Target (plasmid stabilization protein from Idiomarina): MKPLTFHPNVAHEVGAAYHWYESHAKGLGDDFFSELEASYKVISEYPEAWPTFYSRFKRYVLNWFPFSIIFSVKGDSIFVIAVINNRRKPGYWHSRAQ
Starting binder (a nanobody): EVQLQASGGGLVQAGGSLRLSCAASGSDFYSYKMAWYRQSPGKERELVAKSIFGKTSYADSVKGRFTISNDAAKNTVDLQMNSLKPEDTAVYYCNADELFLYIPGSGRYNVWGQGTQVTVSS

Folding the sequences together gives this model.
Amino acid sequence: MKPLTFHPNVAHEVGAAYHWYESHAKGLGDDFFSELEASYKVISEYPEAWPTFYSRFKRYVLNWFPFSIIFSVKGDSIFVIAVINNRRKPGYWHSRAQ
Amino acid sequence: EVQLQASGGGLVQAGGSLRLSCAASGSDFYSYKMAWYRQSPGKERELVAKSIFGKTSYADSVKGRFTISNDAAKNTVDLQMNSLKPEDTAVYYCNADELFLYIPGSGRYNVWGQGTQVTVSS
């Protein structure tokens, strides 16, 4: 199992989504964040189980929320480059990969 | 890594106020869940107040009486406790939970401050 590290922009992406969901229903932001964390555990345990979808990056799609975790395996760790809203224009995070 | 130092506990009469302070070293509280817990003798530790992504929430037993806040200039997370009751007597702990670091087996790393005793006399 490998640790996860995160691109700096992910905190703000997750925070913005959290606030949006909490503004629509009490506790919904907590539910969103809980599924993200459960997903980190799965990715840590099975980092190679997910297909490569763009360049060197793999995509994990959440079950309950329209978001995906975009990550790559970097040696002894996993790098999460984005937590993306599936309903936004694809590829807005690609500049982070440079 | 966040390091926590809690202070401000003491003896106070019912109806009084105390302000607990948790000094945190580190640069960015936005990436942390900050919380205050308390534990009375013979009881489990209970959440009193938390702040995550700047949103605050409180246990029902303290709503309207307690306020959690950040002081970015002092790098502290404070708990203002008003209208104190004898049942608020407990050891109070501050907690920081790093949201964007995942360590296998442990999940997120969290840090606990030393407890500070609050005693409310009748």
């Amino acid at each position: 199992m490998k640790p996860l590290t995160f691109h700096p922009n992910v905190a703000h992406e997750v925070g913005a989504a959290y606030h949006w969901y909490e503004s629509h229903a009490k506790g919904l932001g907590d539910d969103f964040f809980s599924e993200l964390e459960a997903s980190y555990k799965v990715i840590s345990e099975y980092p190679e189980a997910w297909p490569t979808f763009y360049s060197r990056f793999k995509r994990y799609v959440l079950n309950w929320f329209p978001f995906s975790i975009i990550f790559s395996v970097k040696g002894d760790s996993i790098f999460v480059i984005a937590v993306i809203n599936n309903r936004r224009k694809p590829g807005y995070w690609h500049s982070r990969a440079q | 890594e966040v390091q926590l130092q809690a202070s401000g506990g003491g003896l106070v009469q019912a109806g009084g106020s105390l302000r607990l302070s948790c000094a945190a070293s580190g640069s960015d509280f936005y990436s942390y869940k900050m919380a205050w817990y308390r534990q009375s003798p013979g009881k489990e530790r209970e959440l009193v107040a938390k702040s995550i992504f700047g949103k605050t929430s409180y246990a029902d037993s303290v709503k309207g009486r307690f306020t959690i806040s950040n002081d970015a200039a002092k790098n502290t997370v404070d708990l203002q406790m008003n209208s104190l009751k004898p049942e608020d007597t407990a050891v109070y702990y501050c907690n920081a939970d790093e949201l964007f670091l995942y360590i296998p087996g442990s999940g997120r790393y969290n840090v606990w401050g030393q407890g500070t005793q609050v005693t409310v006399s009748s």

Residues are numbered sequentially along each chain shown. Structures and outcomes alike are computed: every effect on binding described here comes from a modelled interface, not from an experiment.

The target site combines the strand residues Leu4, Thr5 and Phe6 with a helical face that includes Val10, Ala11, Val14, Tyr18 and Phe33, edged by Glu22, Glu37 and Lys41. In the starting model, the binder's CDR1 loop places Tyr30 against target Ala11, His12 and Gly15. CDR2 places Phe53 among Val14, Gly15, Tyr18, His19 and Phe33, and Lys55 by Tyr18 and Glu22. CDR3 supplies most of the rest, from Leu99 to Arg108. Binder Lys63, in the framework, lies near target Lys26, a pairing of like charges.

## Design 1: Tyr30 and Phe53

Q: How would binding to the target shift if the binder took on Y30F + F53M?

A: It would probably weaken by a large margin, so the running best remains the starting binder. Before the change, Tyr30 in CDR1 touches target Ala11, His12 and Gly15, while Phe53 in CDR2 sits among Val14, Gly15, Tyr18, His19 and Phe33, and its backbone hydrogen-bonds to His19. Afterwards the model cannot place the binder reliably. Methionine lacks the aromatic ring of Phe53, which may matter beside Tyr18 and Phe33, but the two replacements are not separated.

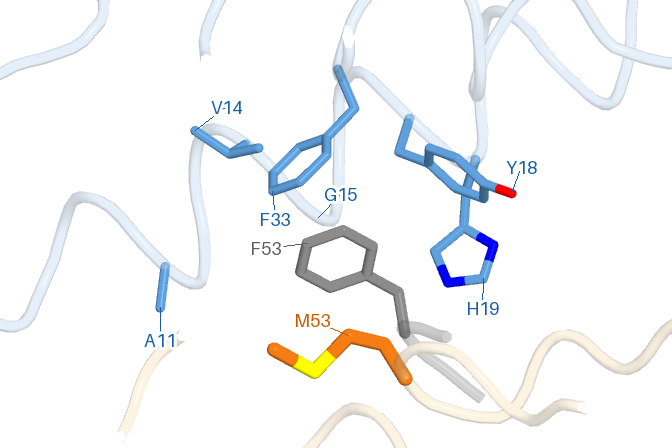
F53M laid onto the earlier design's pose, near target Val14, Tyr18, His19 and Phe33, with the old side chain gray, the new one orange and the target's residues blue. These views use one predicted model apiece and draw its polar contacts as dashes; the text goes by what most predictions agree on, which may be fewer bonds.

## Design 2: Ile103 and Pro104

Q: Does the I103L + P104Y variant retain less affinity for the target than the running best?

A: Yes, it is predicted to retain far less, and the running best stands. Both residues are in CDR3. Ile103 only grazes target Pro3, whereas Pro104 rests against Met1, Lys2 and Pro3. With the replacements, no dependable placement emerges. Tyrosine is much bulkier than proline and may not fit the same space; the milder I103L cannot be judged on its own.

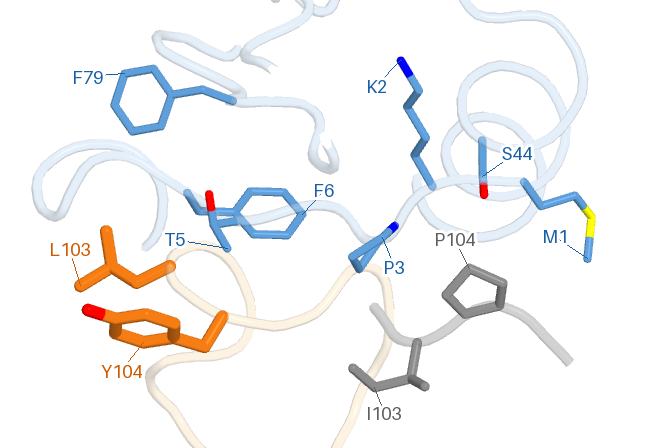
P104Y and I103L laid onto the earlier design's pose, near target Met1, Lys2 and Pro3.

## Design 3: Ile52 and Tyr102

Q: Which better describes the I52T + Y102D variant: a stronger binder than the running best, or a weaker one?

A: A much weaker one, by prediction, so the starting binder is kept. Ile52 in CDR2 makes only marginal contact with target Tyr18. Tyr102 in CDR3 does more: it lies against Leu4, Tyr40, Lys41 and Ser44, and its backbone bonds to the backbone of Leu4. The new contacts cannot be read, because the modelled pose is lost. Aspartate replaces a large aromatic ring with a small charged group, a likely poor exchange beside Leu4 and Tyr40.

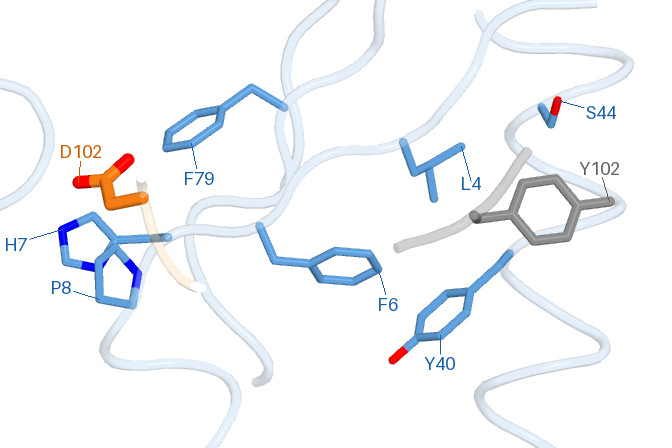
Y102D laid onto the earlier design's pose, near target Leu4, Tyr40 and Ser44.

## Design 4: Phe100 and Arg108

Q: Does F100L + R108K weaken or strengthen binding to the target?

A: It is expected to weaken it greatly, and the running best is unchanged. In CDR3, Phe100 fills a greasy patch formed by target Phe6, Val10, Ala11 and Val14, and Arg108 forms a salt bridge with Glu37. Neither arrangement can be confirmed afterwards, as the model gives no trustworthy pose. Lysine keeps the positive charge, so losing charge is not the explanation. Leucine's smaller, non-aromatic side chain may fill the patch less well, though this pairing cannot prove it.

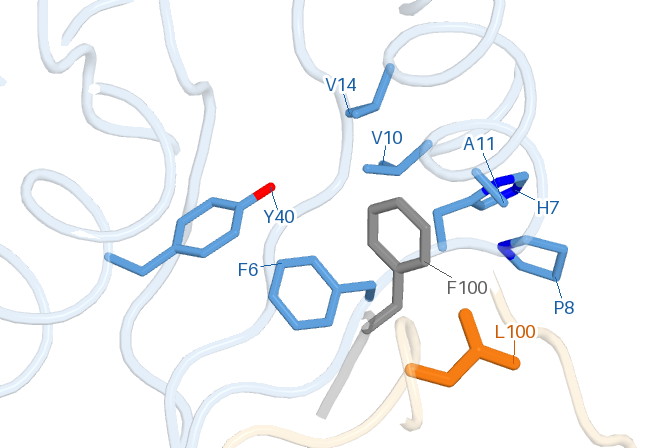
F100L near target Phe6, Val10, Ala11 and Val14.

## Design 5: Phe100 and Tyr102

Q: Is the binding of the binder to the target lower or higher after F100G + Y102H?

A: Far lower, according to the prediction, so the starting binder carries on. Phe100 covers target Phe6, Val10, Ala11 and Val14; Tyr102 meets Leu4, Tyr40, Lys41 and Ser44. After the replacements, the binder's position is uncertain. Glycine has no side chain with which to cover the apolar patch, a plausible cause of the loss, but Y102H changes a second contact residue at the same time.

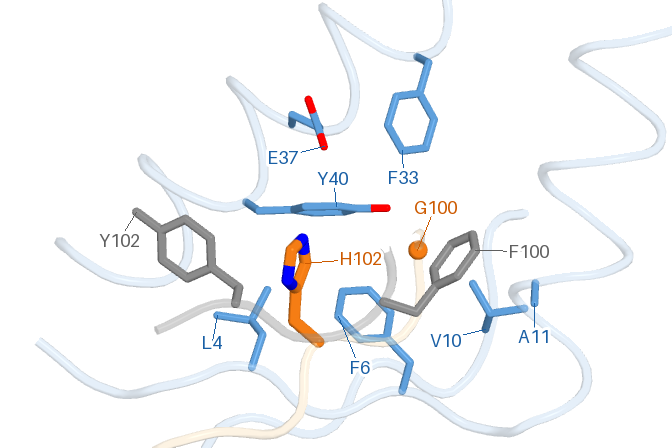
Y102H and F100G laid onto the earlier design's pose, near target Leu4, Phe6, Val10 and Tyr40.

## Design 6: Phe53 and Phe100

Q: How would binding to the target shift if the binder took on F53S + F100V?

A: It would likely weaken severely, leaving the running best in place. Phe53 occupies the area around target Val14, Gly15, Tyr18, His19 and Phe33, and Phe100 covers Phe6, Val10, Ala11 and Val14. The altered binder has no reliable modelled position. Both replacements shrink an aromatic side chain, and serine is polar as well, so apolar contact is probably lost. How much each contributes is unknown.

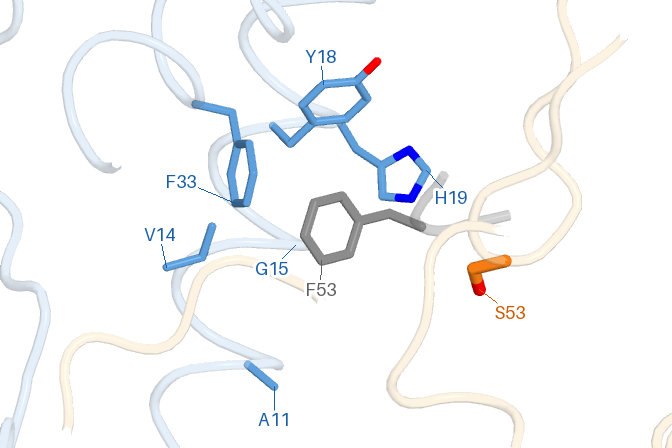
F53S laid onto the earlier design's pose, near target Val14, Tyr18, His19 and Phe33.

## Design 7: Lys50, Leu99 and Arg108

Q: Does the K50R + L99V + R108I variant retain less affinity for the target than the running best?

A: Yes, much less is predicted to remain, and the starting binder is still the one to beat. Lys50 in CDR2 has no steady contact with the target. In CDR3, Leu99 touches target Phe33 and Arg108 pairs with Glu37. Once all three change, the pose can no longer be trusted. Valine is smaller than leucine and may cover Phe33 less well, but the contacts do not show which replacement matters most.

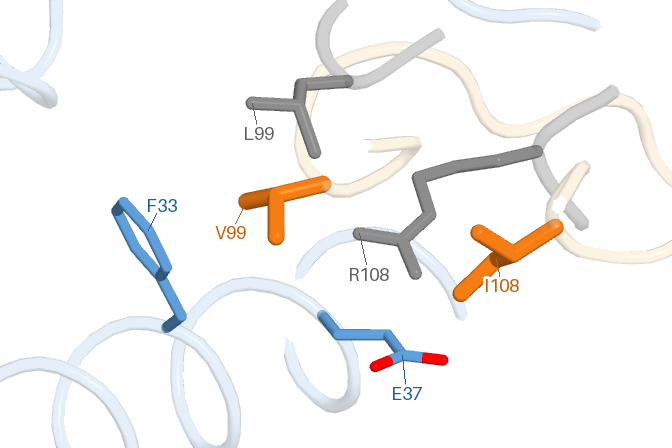
L99V and R108I near target Phe33 and Glu37.

## Design 8: Phe53, Leu101 and Arg108

Q: Which better describes the F53W + L101I + R108Q variant: a stronger binder than the running best, or a weaker one?

A: A far weaker one, the model suggests, so nothing is carried forward. Phe53 begins among target Val14, Gly15, Tyr18, His19 and Phe33; Leu101 in CDR3 just reaches Leu4 and Phe6; Arg108 pairs with Glu37. The changed binder cannot be positioned with assurance. Tryptophan keeps an aromatic character but is larger than phenylalanine, so it may be too big for this spot. The other two replacements could also contribute.

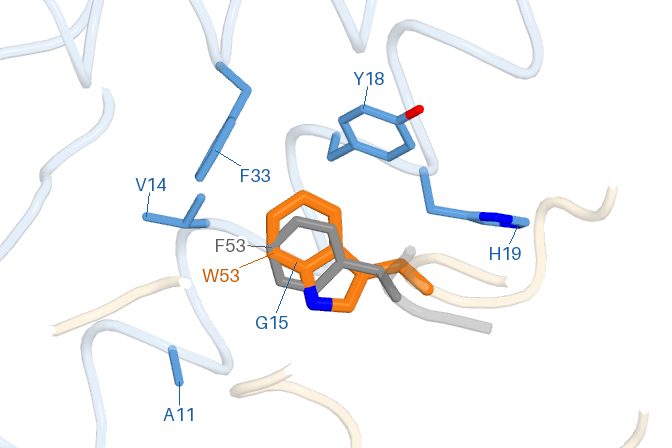
F53W near target Val14, Tyr18, His19 and Phe33.

## Design 9: Ile52 and Leu99

Q: Does I52K + L99K weaken or strengthen binding to the target?

A: It weakens it badly, by prediction, and the running best holds. Ile52 in CDR2 lightly meets target Tyr18, and Leu99 in CDR3 lies on Phe33. Neither contact can be traced in the new model, which lacks a settled pose. Two apolar side chains become positively charged, and lysine is probably ill suited to a place facing an aromatic residue such as Phe33.

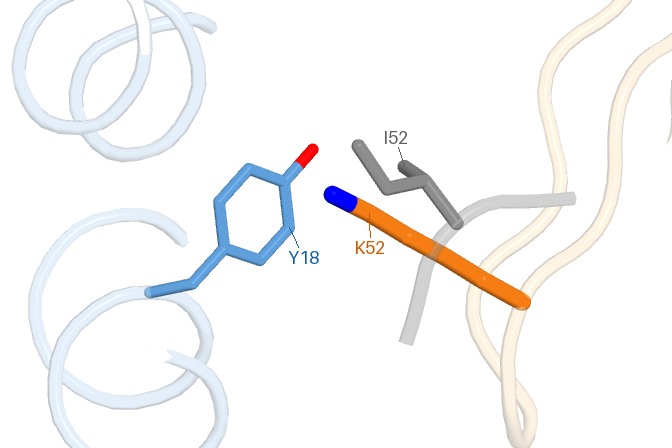
I52K laid onto the earlier design's pose, near target Tyr18.

## Design 10: Tyr30 and Tyr102

Q: Is the binding of the binder to the target lower or higher after Y30M + Y102S?

A: Much lower, as modelled, so the starting binder remains the reference. Tyr30 touches target Ala11, His12 and Gly15, while Tyr102 lies against Leu4, Tyr40, Lys41 and Ser44. The replacements leave no pose that can be relied on. Serine is far smaller than tyrosine and probably gives up much of the contact around Leu4 and Tyr40, although Y30M may share the blame.

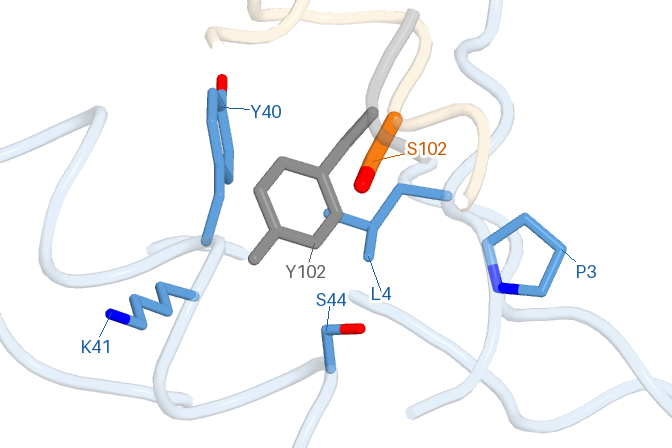
Y102S near target Leu4, Tyr40, Lys41 and Ser44.

## Design 11: Tyr30, Leu101 and Ile103

Q: How would binding to the target shift if the binder took on Y30V + L101Y + I103M?

A: It would probably weaken, clearly but less drastically than in the designs above, and the running best is retained. Tyr30 contacts target Ala11, His12 and Gly15. Leu101 makes slight contact with Leu4 and Phe6, as Ile103 does with Pro3. The new arrangement is again unresolved. Valine is smaller than tyrosine and lacks its ring, so it may cover less of the helix, but three simultaneous replacements prevent a firm assignment.

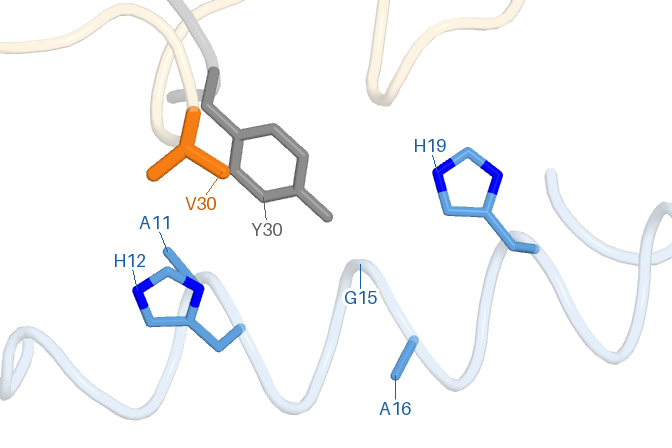
Y30V near target Ala11, His12, Gly15 and His19.

## Design 12: Ile52 and Arg108

Q: Does the I52M + R108L variant retain less affinity for the target than the running best?

A: No, it is predicted to hold more, and it becomes the running best. Ile52 had only brushed target Tyr18; Met52 lies against both Tyr18 and Phe33. Arg108 had a salt bridge with Glu37; Leu108 gives that up but touches Phe33, Glu37 and Tyr40. Nearby, Lys55 gains contact with His19, while Phe53 loses side-chain contact there and keeps its backbone hydrogen bond. Added apolar contact probably outweighs the lost charge pair, with credit shared between the replacements.

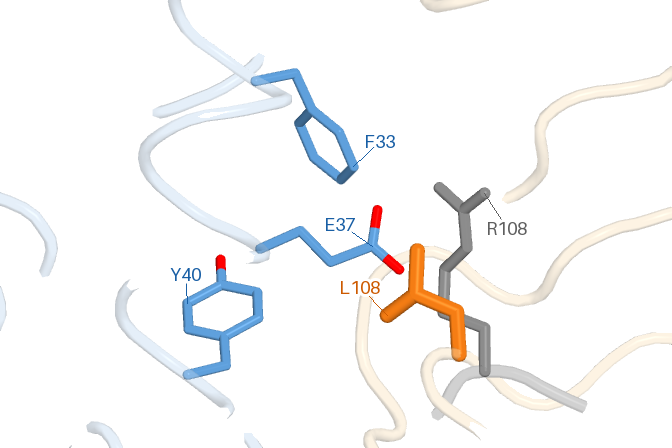
R108L near target Phe33, Glu37 and Tyr40.

## Design 13: Met52, Pro104 and Leu108

Q: Which better describes the M52L + P104M + L108H variant: a stronger binder than the running best, or a weaker one?

A: A much weaker one, in the prediction, so the binder with Met52 and Leu108 is kept. Met52 touches target Tyr18 and Phe33, Pro104 meets Met1, Lys2 and Pro3, and Leu108 reaches Phe33, Glu37 and Tyr40. All three contacts become unreadable as the pose dissolves. Histidine is more polar than leucine and may suit the space by Phe33 less well, but the design does not isolate it.

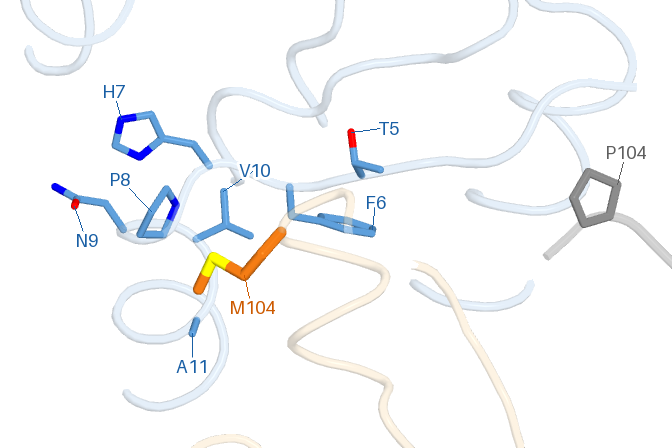
P104M laid onto the earlier design's pose, near target Thr5, Phe6, His7 and Pro8.

## Design 14: Phe53 and Leu99

Q: Does F53D + L99M weaken or strengthen binding to the target?

A: It is expected to weaken it heavily, and the running best stays put. Phe53 lies against target Val14, Gly15, Tyr18 and Phe33, with its backbone bonded to His19; Leu99 touches Phe33. No secure placement survives the replacements. Aspartate brings a negative charge into a largely apolar, aromatic setting, a probable reason for the loss, though L99M changes a neighboring contact too.

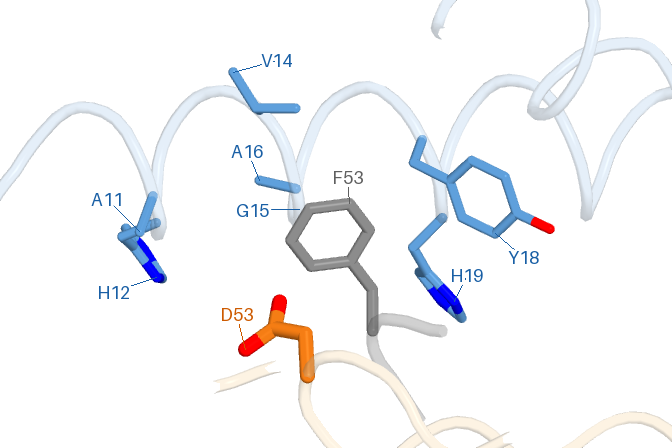
F53D near target Val14, Gly15, Tyr18 and His19.

## Design 15: Ser31, Lys55 and Ser106

Q: Is the binding of the binder to the target lower or higher after S31L + K55V + S106R?

A: Higher, the model predicts, so all three replacements are carried forward. In CDR1, residue 31 makes only fleeting contact with target Ala11 both before and after. In CDR3, residue 106 has no steady target contact as either serine or arginine. The visible change is in CDR2: Lys55 touched Tyr18 and His19, and Val55 touches those plus Glu22. An uncharged, apolar side chain may suit Tyr18 better, but the other replacements are not ruled out as contributors.

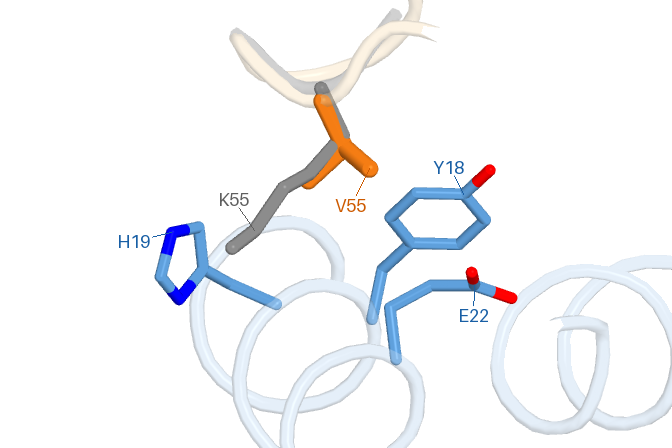
K55V near target Tyr18, His19 and Glu22.

## Design 16: Tyr58 and Glu98

Q: How would binding to the target shift if the binder took on Y58Q + E98L?

A: It would probably strengthen, and this variant becomes the running best. Neither Tyr58 in CDR2 nor Glu98 in CDR3 has a steady target contact, and neither do Gln58 and Leu98. The differences lie elsewhere: Phe29 and Tyr30 gain target Pro8, and Tyr32 gains Phe33, while Tyr30 loses Ala11, Leu99 loses Phe33 and Phe100 loses Phe6. Any benefit is therefore presumably indirect, and the contacts do not explain it.

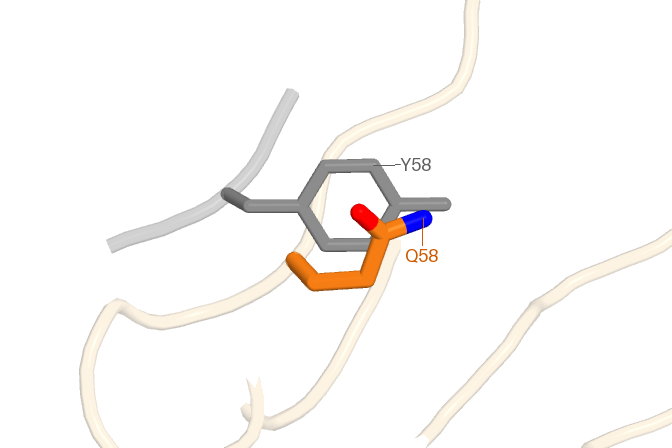
Y58Q, with no target residue close enough to be drawn.

## The overall best

The last design is the best overall, predicted to bind far better than the starting binder, with a confidently modelled interface. It carries S31L, I52M, K55V, Y58Q, E98L, S106R and R108L.

Final binder: EVQLQASGGGLVQAGGSLRLSCAASGSDFYLYKMAWYRQSPGKERELVAKSMFGVTSQADSVKGRFTISNDAAKNTVDLQMNSLKPEDTAVYYCNADLLFLYIPGRGLYNVWGQGTQVTVSS

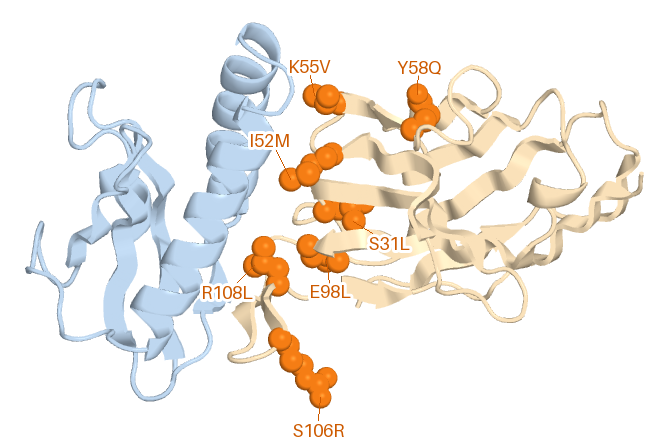
The whole final complex, with the target pale blue, the binder pale orange and the side chains that differ from the start shown as orange spheres.

## What this target wants from a binder

Q: Which positions carry the interface, and what does each need?

A: The predictions favor an apolar, aromatic-rich surface. Phe53 is central, beside target Val14, Gly15, Tyr18 and Phe33; methionine, serine, tryptophan and aspartate all accompany large predicted losses there. Tyr102 covers Leu4, Phe6, Tyr40, Lys41 and Ser44, and aspartate, histidine and serine fare no better. Pro104 suits Met1, Lys2 and Pro3 better than tyrosine or methionine seems to. Leu99 ends against Phe6, Val10, Ala11, Val14 and Tyr40, and its valine, lysine and methionine versions all lose. Each of these losses came with other replacements, so the lessons are strong hints rather than proofs.

Around Tyr18 and Phe33, the favored side chains are Met52, Val55 and Leu108. At position 108, apolar character alone is not enough, since isoleucine appeared in a losing combination.

Q: What is best avoided?

A: The predictions advise against charged or small polar side chains at positions 53 and 102, and against lysine at 99. Tyr30 and Phe100 also look worth keeping, though every test of them was mixed with other changes, and Phe100 has no listed contact in the final model. Lys63 still lies near target Lys26, an unfavorable pairing of charges that remains untested.